# Shaping a nanobody against a GNAT family protein

The target is a GNAT family protein from Bacillales, possibly just one domain of it: MHPDYWGKGIATEVANLLVNFGFKELHLHRIYATCDPRNIGSAKVLNKVGMTQEGRLRDALLIKDGWRDSLVFGILQHEWELTSS

The starting binder is a nanobody (VHH) of 114 residues: QVQLVESGGGLVQAGGSLRLSCAASGSIAGAYSVGWYRQAPGKQRELVAAIYLGFLFLYADSVKGRFTLSRDNAKNTVYLQMNSLKPEDTAVYYCNVGDERSYWGQGTQVTVSS

Numbering is sequential along each chain rather than following an antibody scheme. Structures and outcomes alike are computed, not measured, with every effect resting on how a structure prediction model rates the interface.

The site combines a hydrophobic surface with the edge of a strand. The target's helices contribute Val14, Ala15, Leu18, Leu26 and Leu46, its loops add Leu28 and Met51, and its strand runs from Arg30 to Thr34.

The nanobody meets this site mostly through its second binding loop, CDR2. Its Phe55 and Phe57 make backbone hydrogen bonds with target Thr34 and Tyr32, respectively, while its Tyr52, Leu53, Leu56 and Leu58 rest against nonpolar side chains. Each candidate is built from the running best and compared with it, beginning with this starting design.

## CDR2 along the helices and strand edge

The first candidate changes phenylalanine 55 to alanine, leucine 56 to glycine and leucine 58 to tyrosine. Predicted affinity decreases sharply. In the starting design, Phe55 touches target Leu46, Leu56 lies among target Leu18, Ile31 and Met51, and Leu58 meets target Leu28 and Ile31. The mutant cannot be placed with confidence. Alanine and glycine plausibly remove too much hydrophobic surface, though their effects cannot be separated from the tyrosine's.

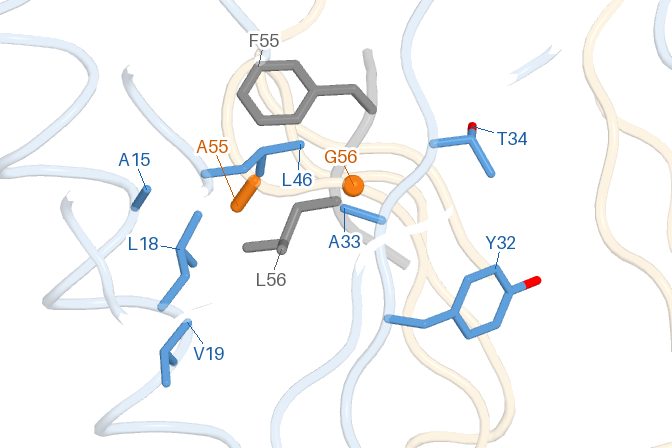
Phenylalanine 55 to alanine and leucine 56 to glycine, overlaid on the earlier pose, with old side chains in gray, new in orange and target residues including Leu18 and Leu46 in blue. The close-ups each come from a single predicted structure, whose polar contacts are dashed; some don't hold up in repeat predictions, and the text doesn't count them.

Changing phenylalanine 55 to leucine, leucine 56 to phenylalanine and phenylalanine 57 to isoleucine gives a candidate that underperforms in silico. The original Phe57 lies against target Tyr32 and Thr34, and no reliable pose shows where the replacements go. All three remain hydrophobic, which suggests that shape matters here as well as oiliness.

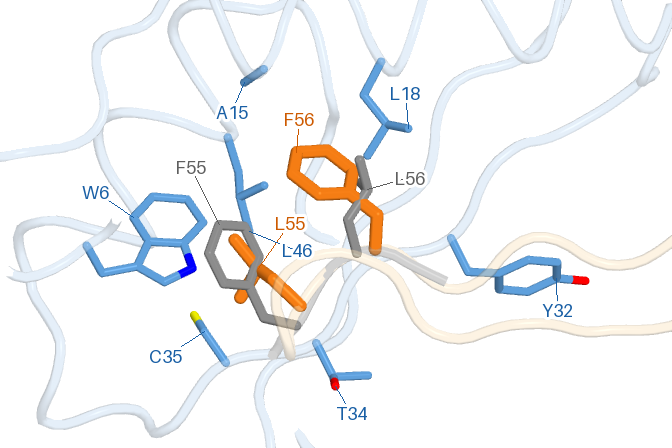
Leucine 56 to phenylalanine and phenylalanine 55 to leucine, near target Trp6, Leu18 and Leu46.

Next come tyrosine 52 to valine, phenylalanine 55 to methionine and phenylalanine 57 to tyrosine, a combination disfavored by the calculation. It removes the rings that met target Leu18 and Leu46 and adds a hydroxyl beside the target strand. The resulting complex is uncertain, and no single mutation can be blamed.

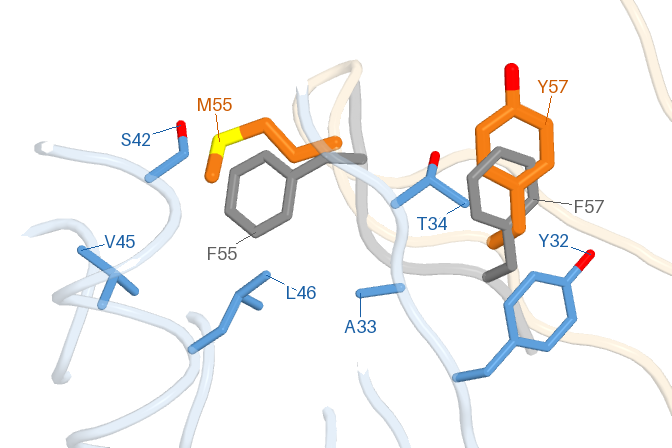
Phenylalanine 55 to methionine and phenylalanine 57 to tyrosine, superimposed on the earlier pose beside target Tyr32, Thr34 and Leu46.

On its own, glycine 54 to aspartate scores below the running best. This CDR2 glycine has no consistent contact with the target, and the mutant has no dependable pose, so contacts do not explain the result. The loop may need a backbone shape that glycine adopts more easily than other residues.

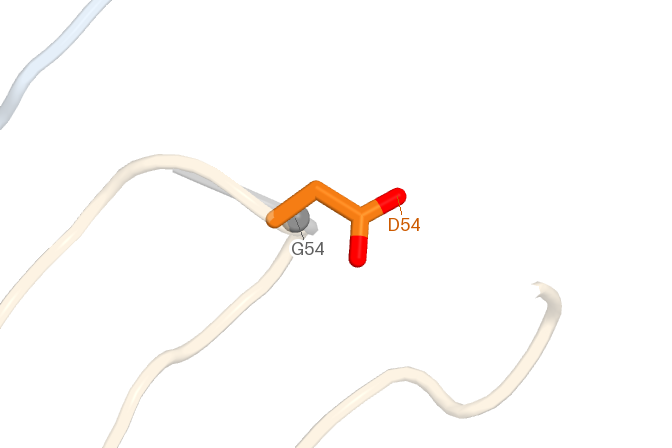
Glycine 54 to aspartate, with no target residue near enough to draw.

Valine 34 to leucine in CDR1, together with phenylalanine 57 to histidine and leucine 58 to glutamate, is expected to reduce affinity greatly. The binder's Val34 makes no lasting target contact, whereas its Leu58 sits against target Leu28 and Ile31. Burying a glutamate there would strip water from a charged group. That is a likely cost, but three simultaneous changes and an unresolved pose leave it an inference.

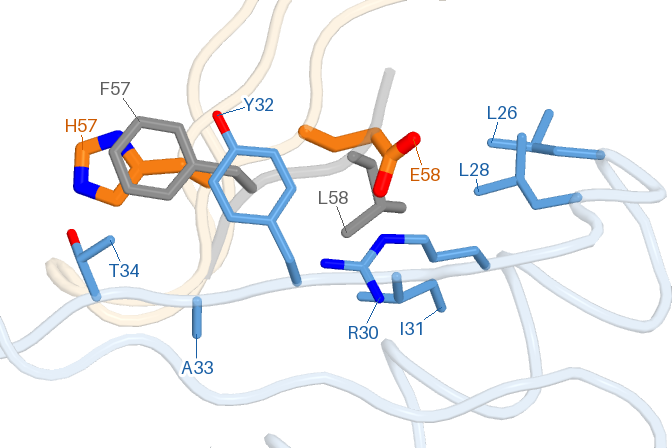
Leucine 58 to glutamate and phenylalanine 57 to histidine, beside target Leu28, Ile31 and Tyr32.

With tyrosine 52 to isoleucine alone, predicted affinity decreases. The tyrosine leans on target Leu18, and the model finds no convincing placement once it is gone. Isoleucine is hydrophobic, but it is shorter and branches close to the backbone, so it may not cover the same patch of helix.

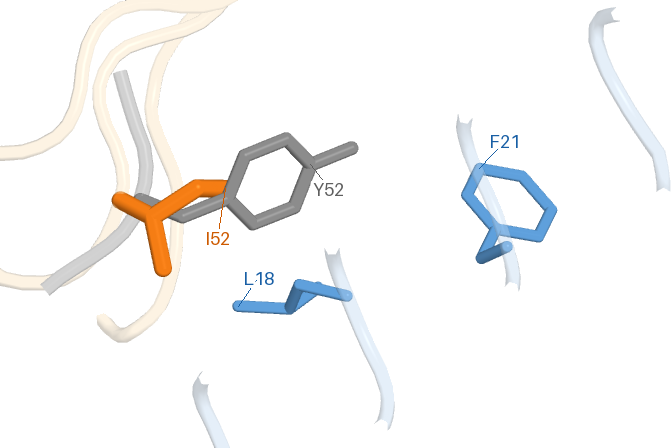
Tyrosine 52 to isoleucine, laid over the earlier pose near target Leu18 and Phe21.

Another candidate combines tyrosine 52 to histidine, leucine 53 to proline and phenylalanine 57 to valine. It underperforms in silico. Leu53 normally nestles against target Val14, Ala15 and Leu18, and proline would shorten that reach while constraining the loop. The other two mutations also shrink contacting side chains, and without a trustworthy pose the causes stay entangled.

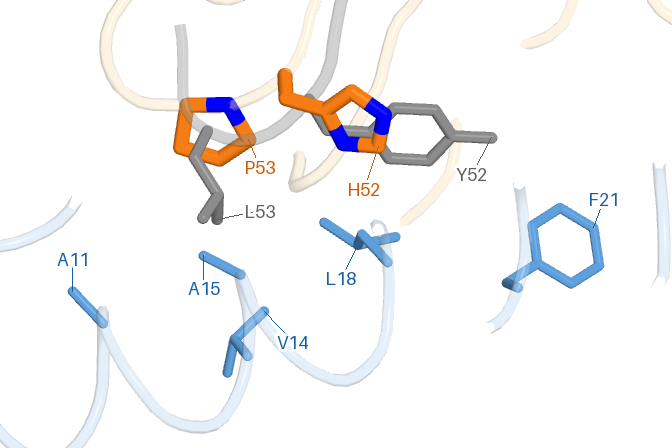
Tyrosine 52 to histidine and leucine 53 to proline, overlaid on the earlier pose by target Val14, Ala15 and Leu18.

The calculation disfavors leucine 53 to tyrosine paired with leucine 58 to valine. Tyrosine may be too bulky for the spot beside target Val14 and Ala15, while valine may fall short of target Leu28 and Ile31. Both ideas rest on the old contacts, since the new arrangement is uncertain. The starting design is still the running best.

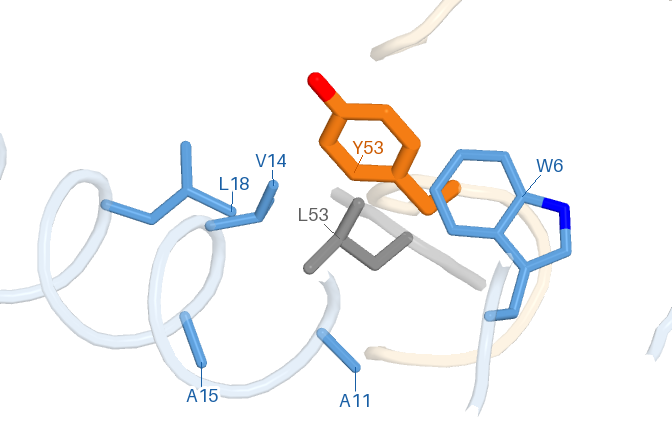
Leucine 53 to tyrosine, with target Trp6, Val14, Ala15 and Leu18.

## Positions 54, 56 and 58 and their surroundings

Leucine 58 to phenylalanine, as a single mutation, scores far above the running best. The leucine reached only target Leu28 and Ile31. The ring keeps those partners and extends to target Leu18, Gly22 and Leu26. Because glycine has no side chain, Gly22 probably leaves a hollow in the helix surface that a broad, flat ring can fill. The binder's framework residue Leu47 loses its contact with target Leu26, apparently an affordable price. Phe58 is carried forward.

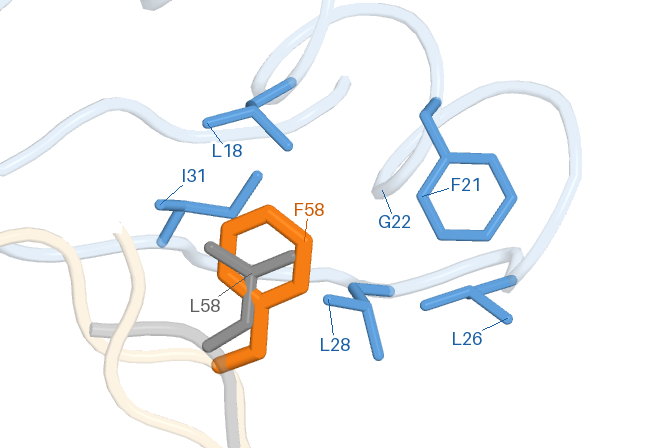
Leucine 58 to phenylalanine, among target Leu18, Gly22, Leu26, Leu28 and Ile31.

On this new background, alanine 29 to serine in CDR1 plus glycine 54 to aspartate is expected to reduce affinity. Binder position 29 makes no steady contact in either form, and Asp54 only grazes target Pro3. The aspartate is the likelier cause, given its earlier result alone: it seems to add charge and restrict the loop for little return.

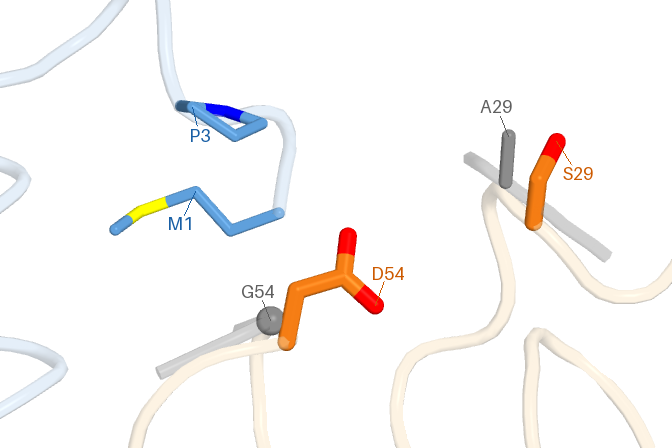
Glycine 54 to aspartate and alanine 29 to serine, with target Met1 and Pro3.

When the mutation is leucine 56 to aspartate, predicted affinity falls steeply. In the running best, this leucine presses against target Leu18 and Met51, and with aspartate the model no longer settles on a pose. The two side chains have a similar branched outline, so the problem is probably chemical, as nonpolar neighbors offer a carboxylate nothing to replace its water.

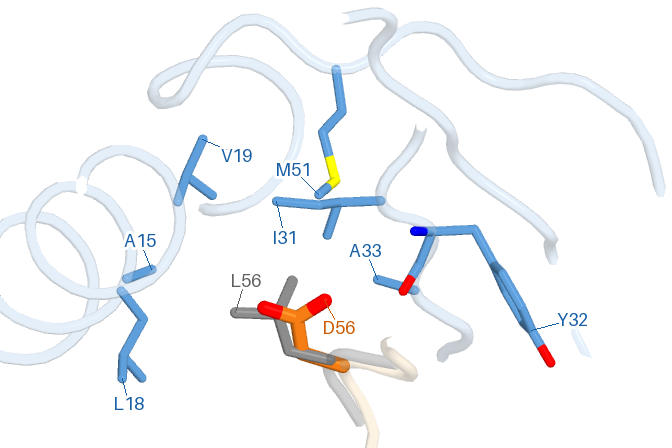
Leucine 56 to aspartate, superimposed on the earlier pose amid target Leu18, Ile31 and Met51.

A candidate carrying glycine 54 to tyrosine and phenylalanine 58 back to leucine underperforms in silico by a wide margin. Tyr54 picks up target His2 and Pro3, and the binder's Leu53 gains target Pro3 and Trp6. Meanwhile, position 58 retreats to target Leu28 and Ile31. The new peripheral contacts seem unable to make up for losing the ring, although replacing the glycine may carry its own cost.

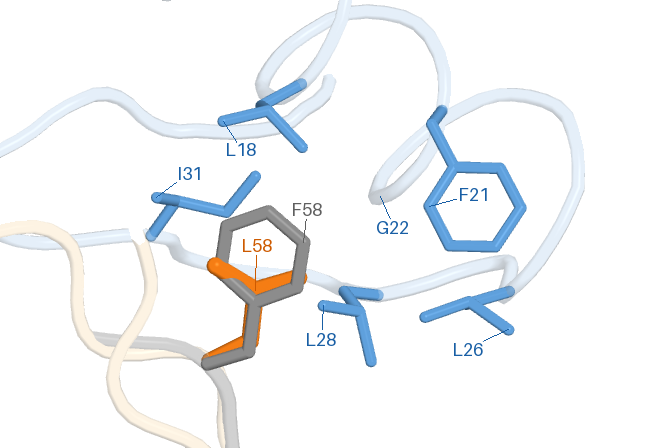
Phenylalanine 58 to leucine, facing target Leu18, Gly22, Leu26, Leu28 and Ile31.

## CDR1 and the strand edge

Glycine 30 to histidine and serine 33 to glycine, both in CDR1, arrive with phenylalanine 57 to histidine. Predicted affinity increases. The binder's His30 now touches target His2, where glycine had no stable partner, while its position 33 stays out of contact. His57 preserves the backbone hydrogen bond and packing with target Tyr32, and adds contact with target Ala33 and a hydrogen bond to target Thr34.

Histidine offers a flat ring with polar nitrogens, which may suit a strand bearing both tyrosine and threonine. It also appeared in the much lower-scoring candidate with Glu58, where the glutamate could have masked any benefit. No candidate isolates these three mutations, and all of them join the running best.

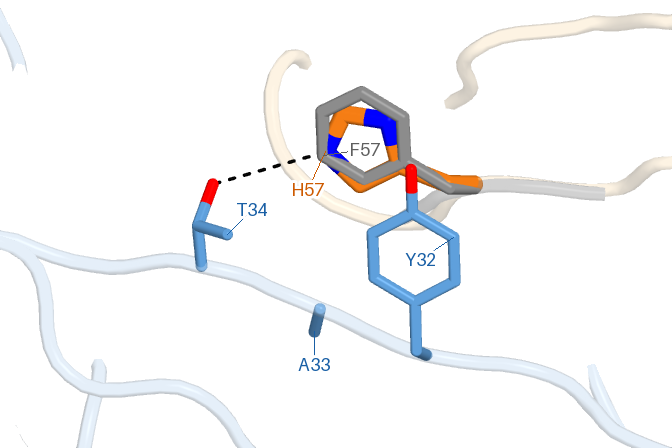
Phenylalanine 57 to histidine, alongside target Tyr32, Ala33 and Thr34.

Tested by itself, alanine 29 to serine leaves predicted affinity essentially unchanged. Neither side chain engages the target consistently, so the extra hydroxyl has no evident job. This supports the idea that Asp54 was the burden when the two were paired. The running best keeps Ala29.

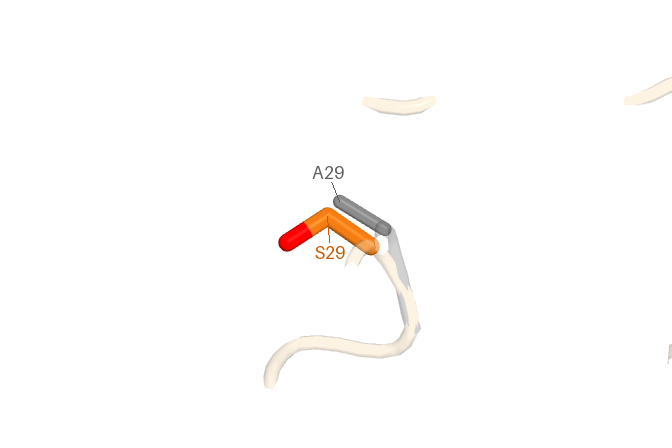
Alanine 29 to serine, with no target residue within drawing range.

## Position 53 and the helix face

Leucine 53 to phenylalanine is disfavored by the calculation. The ring retains target Val14 and Leu18 but loses target Ala15, and the binder's Leu56 trades target Met51 for Ile31. That rearrangement suggests the larger side chain sits less snugly and nudges the loop. The same substitution that suited position 58 apparently has no comparable space to fill here.

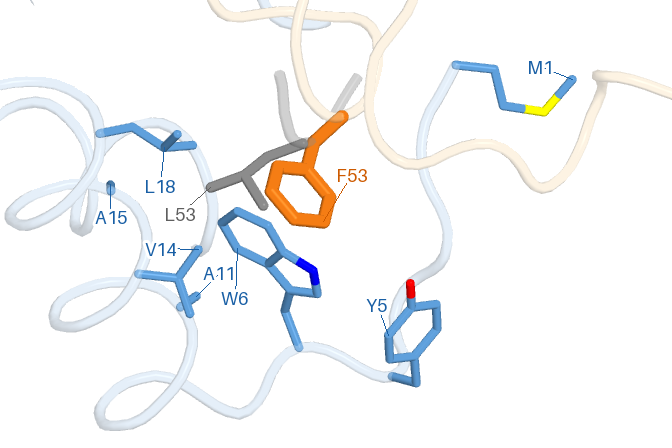
Leucine 53 to phenylalanine, near target Trp6, Val14, Ala15 and Leu18.

At the same position, leucine 53 to aspartate scores far below the running best. A charge now replaces the hydrocarbon that covered target Val14, Ala15 and Leu18, and no credible pose emerges. Taken with the phenylalanine result, this suggests a surface that is selective about size and much less tolerant of charge. Leu53 stays.

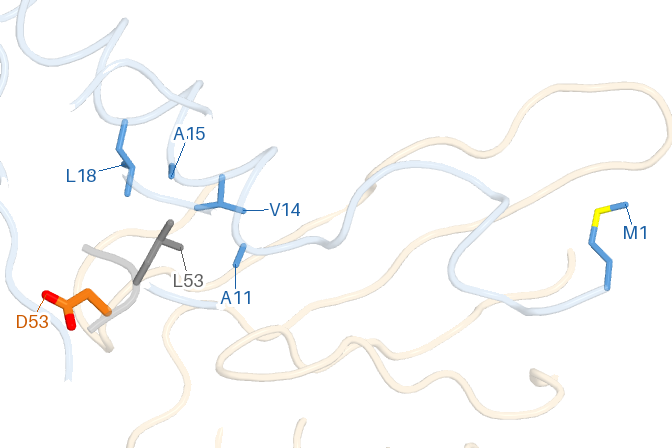
Leucine 53 to aspartate, opposite target Val14, Ala15 and Leu18.

## The target's N-terminal segment and its neighbors

Tyrosine 32 to leucine in CDR1, combined with phenylalanine 55 to valine, outperforms the running best in silico. The binder's Tyr32 had no regular contact, but Leu32 settles against target Tyr5. Val55 keeps the backbone hydrogen bond with target Thr34, while its side chain gives up target Leu46 and meets target Met1 and Trp6. Smaller hydrophobic residues may let the target's N-terminal segment lie closer to both loops. Their separate contributions are unknown, and both mutations are carried forward.

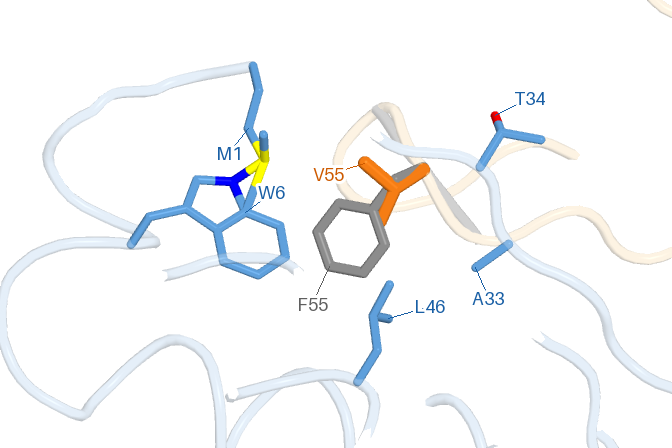
Phenylalanine 55 to valine, with target Met1, Trp6, Thr34 and Leu46.

Valine 55 to isoleucine scores about level with the running best. Isoleucine retains the valine's interactions and adds packing against target Thr34 and Leu46. There seems to be room for the extra carbon, but touching more residues need not raise predicted affinity. Val55 is retained.

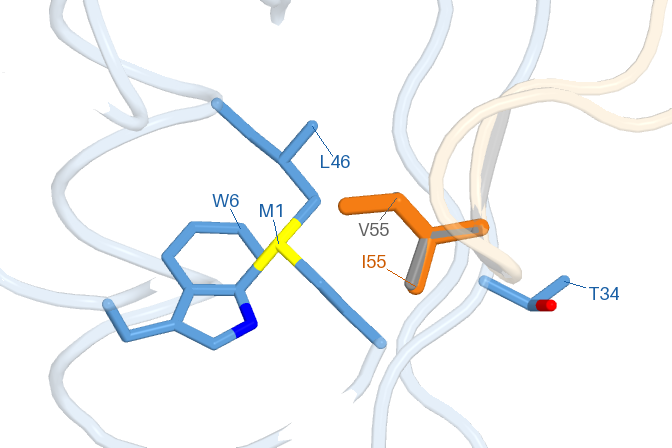
Valine 55 to isoleucine, among target Met1, Trp6, Thr34 and Leu46.

Together, leucine 32 to valine, tyrosine 52 to aspartate and leucine 56 to phenylalanine are expected to reduce affinity severely. Beforehand, Leu32 meets target Tyr5, Tyr52 meets target Leu18, and Leu56 fits against target Ala15, Leu18 and Met51. Afterward, the binder cannot be positioned reliably. Shorter reach at 32, charge at 52 and crowding at 56 could each contribute.

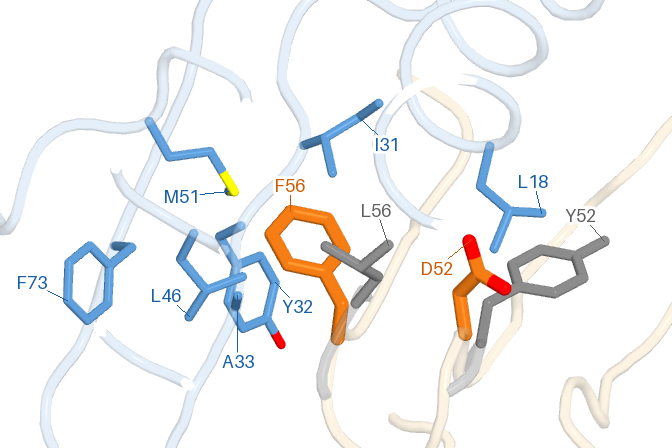
Leucine 56 to phenylalanine and tyrosine 52 to aspartate, laid over the earlier pose near target Leu18, Ile31 and Met51.

## The whole interface

The best design overall is the one that gained Leu32 and Val55, on top of His30, Gly33, His57 and Phe58. It scores far above the starting nanobody, and its interface is predicted with confidence.

Its sequence is: QVQLVESGGGLVQAGGSLRLSCAASGSIAHALGVGWYRQAPGKQRELVAAIYLGVLHFYADSVKGRFTLSRDNAKNTVYLQMNSLKPEDTAVYYCNVGDERSYWGQGTQVTVSS

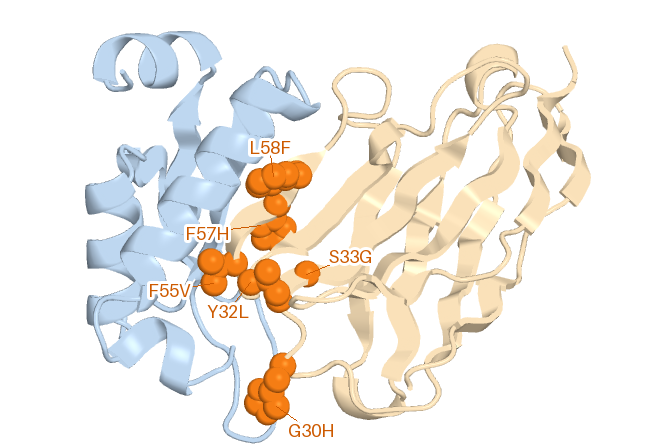
The whole final complex, with the target in pale blue, the binder in pale orange and side chains that differ from the start as orange spheres.

Against this target, the predictions favor a CDR2 that pairs with the strand edge through the backbone of positions 55 and 57 while fitting hydrophobic side chains against the helices. The clearest preference is for phenylalanine at binder position 58, reaching toward target Gly22 and the surrounding leucines. Leucine is the best of the residues tried at 53 and 56, as is tyrosine at 52, and all three bear on target Leu18.

Around that core, the calculation favors valine or isoleucine at 55, histidine at 57 beside target Thr34, and His30 and Leu32 in CDR1 against the target's N-terminal segment. These preferences are less certain individually because they arose in combinations.

The predictions argue against acidic side chains on the hydrophobic face, directly at binder positions 53 and 56 and more tentatively at 52 and 58. They also discourage aromatic bulk at 53 and possibly 56, shrinking Phe58, and replacing Gly54 with aspartate or perhaps tyrosine. What they reward is a nonpolar side chain sized to each hydrophobic spot, with hydrogen bonding along the strand.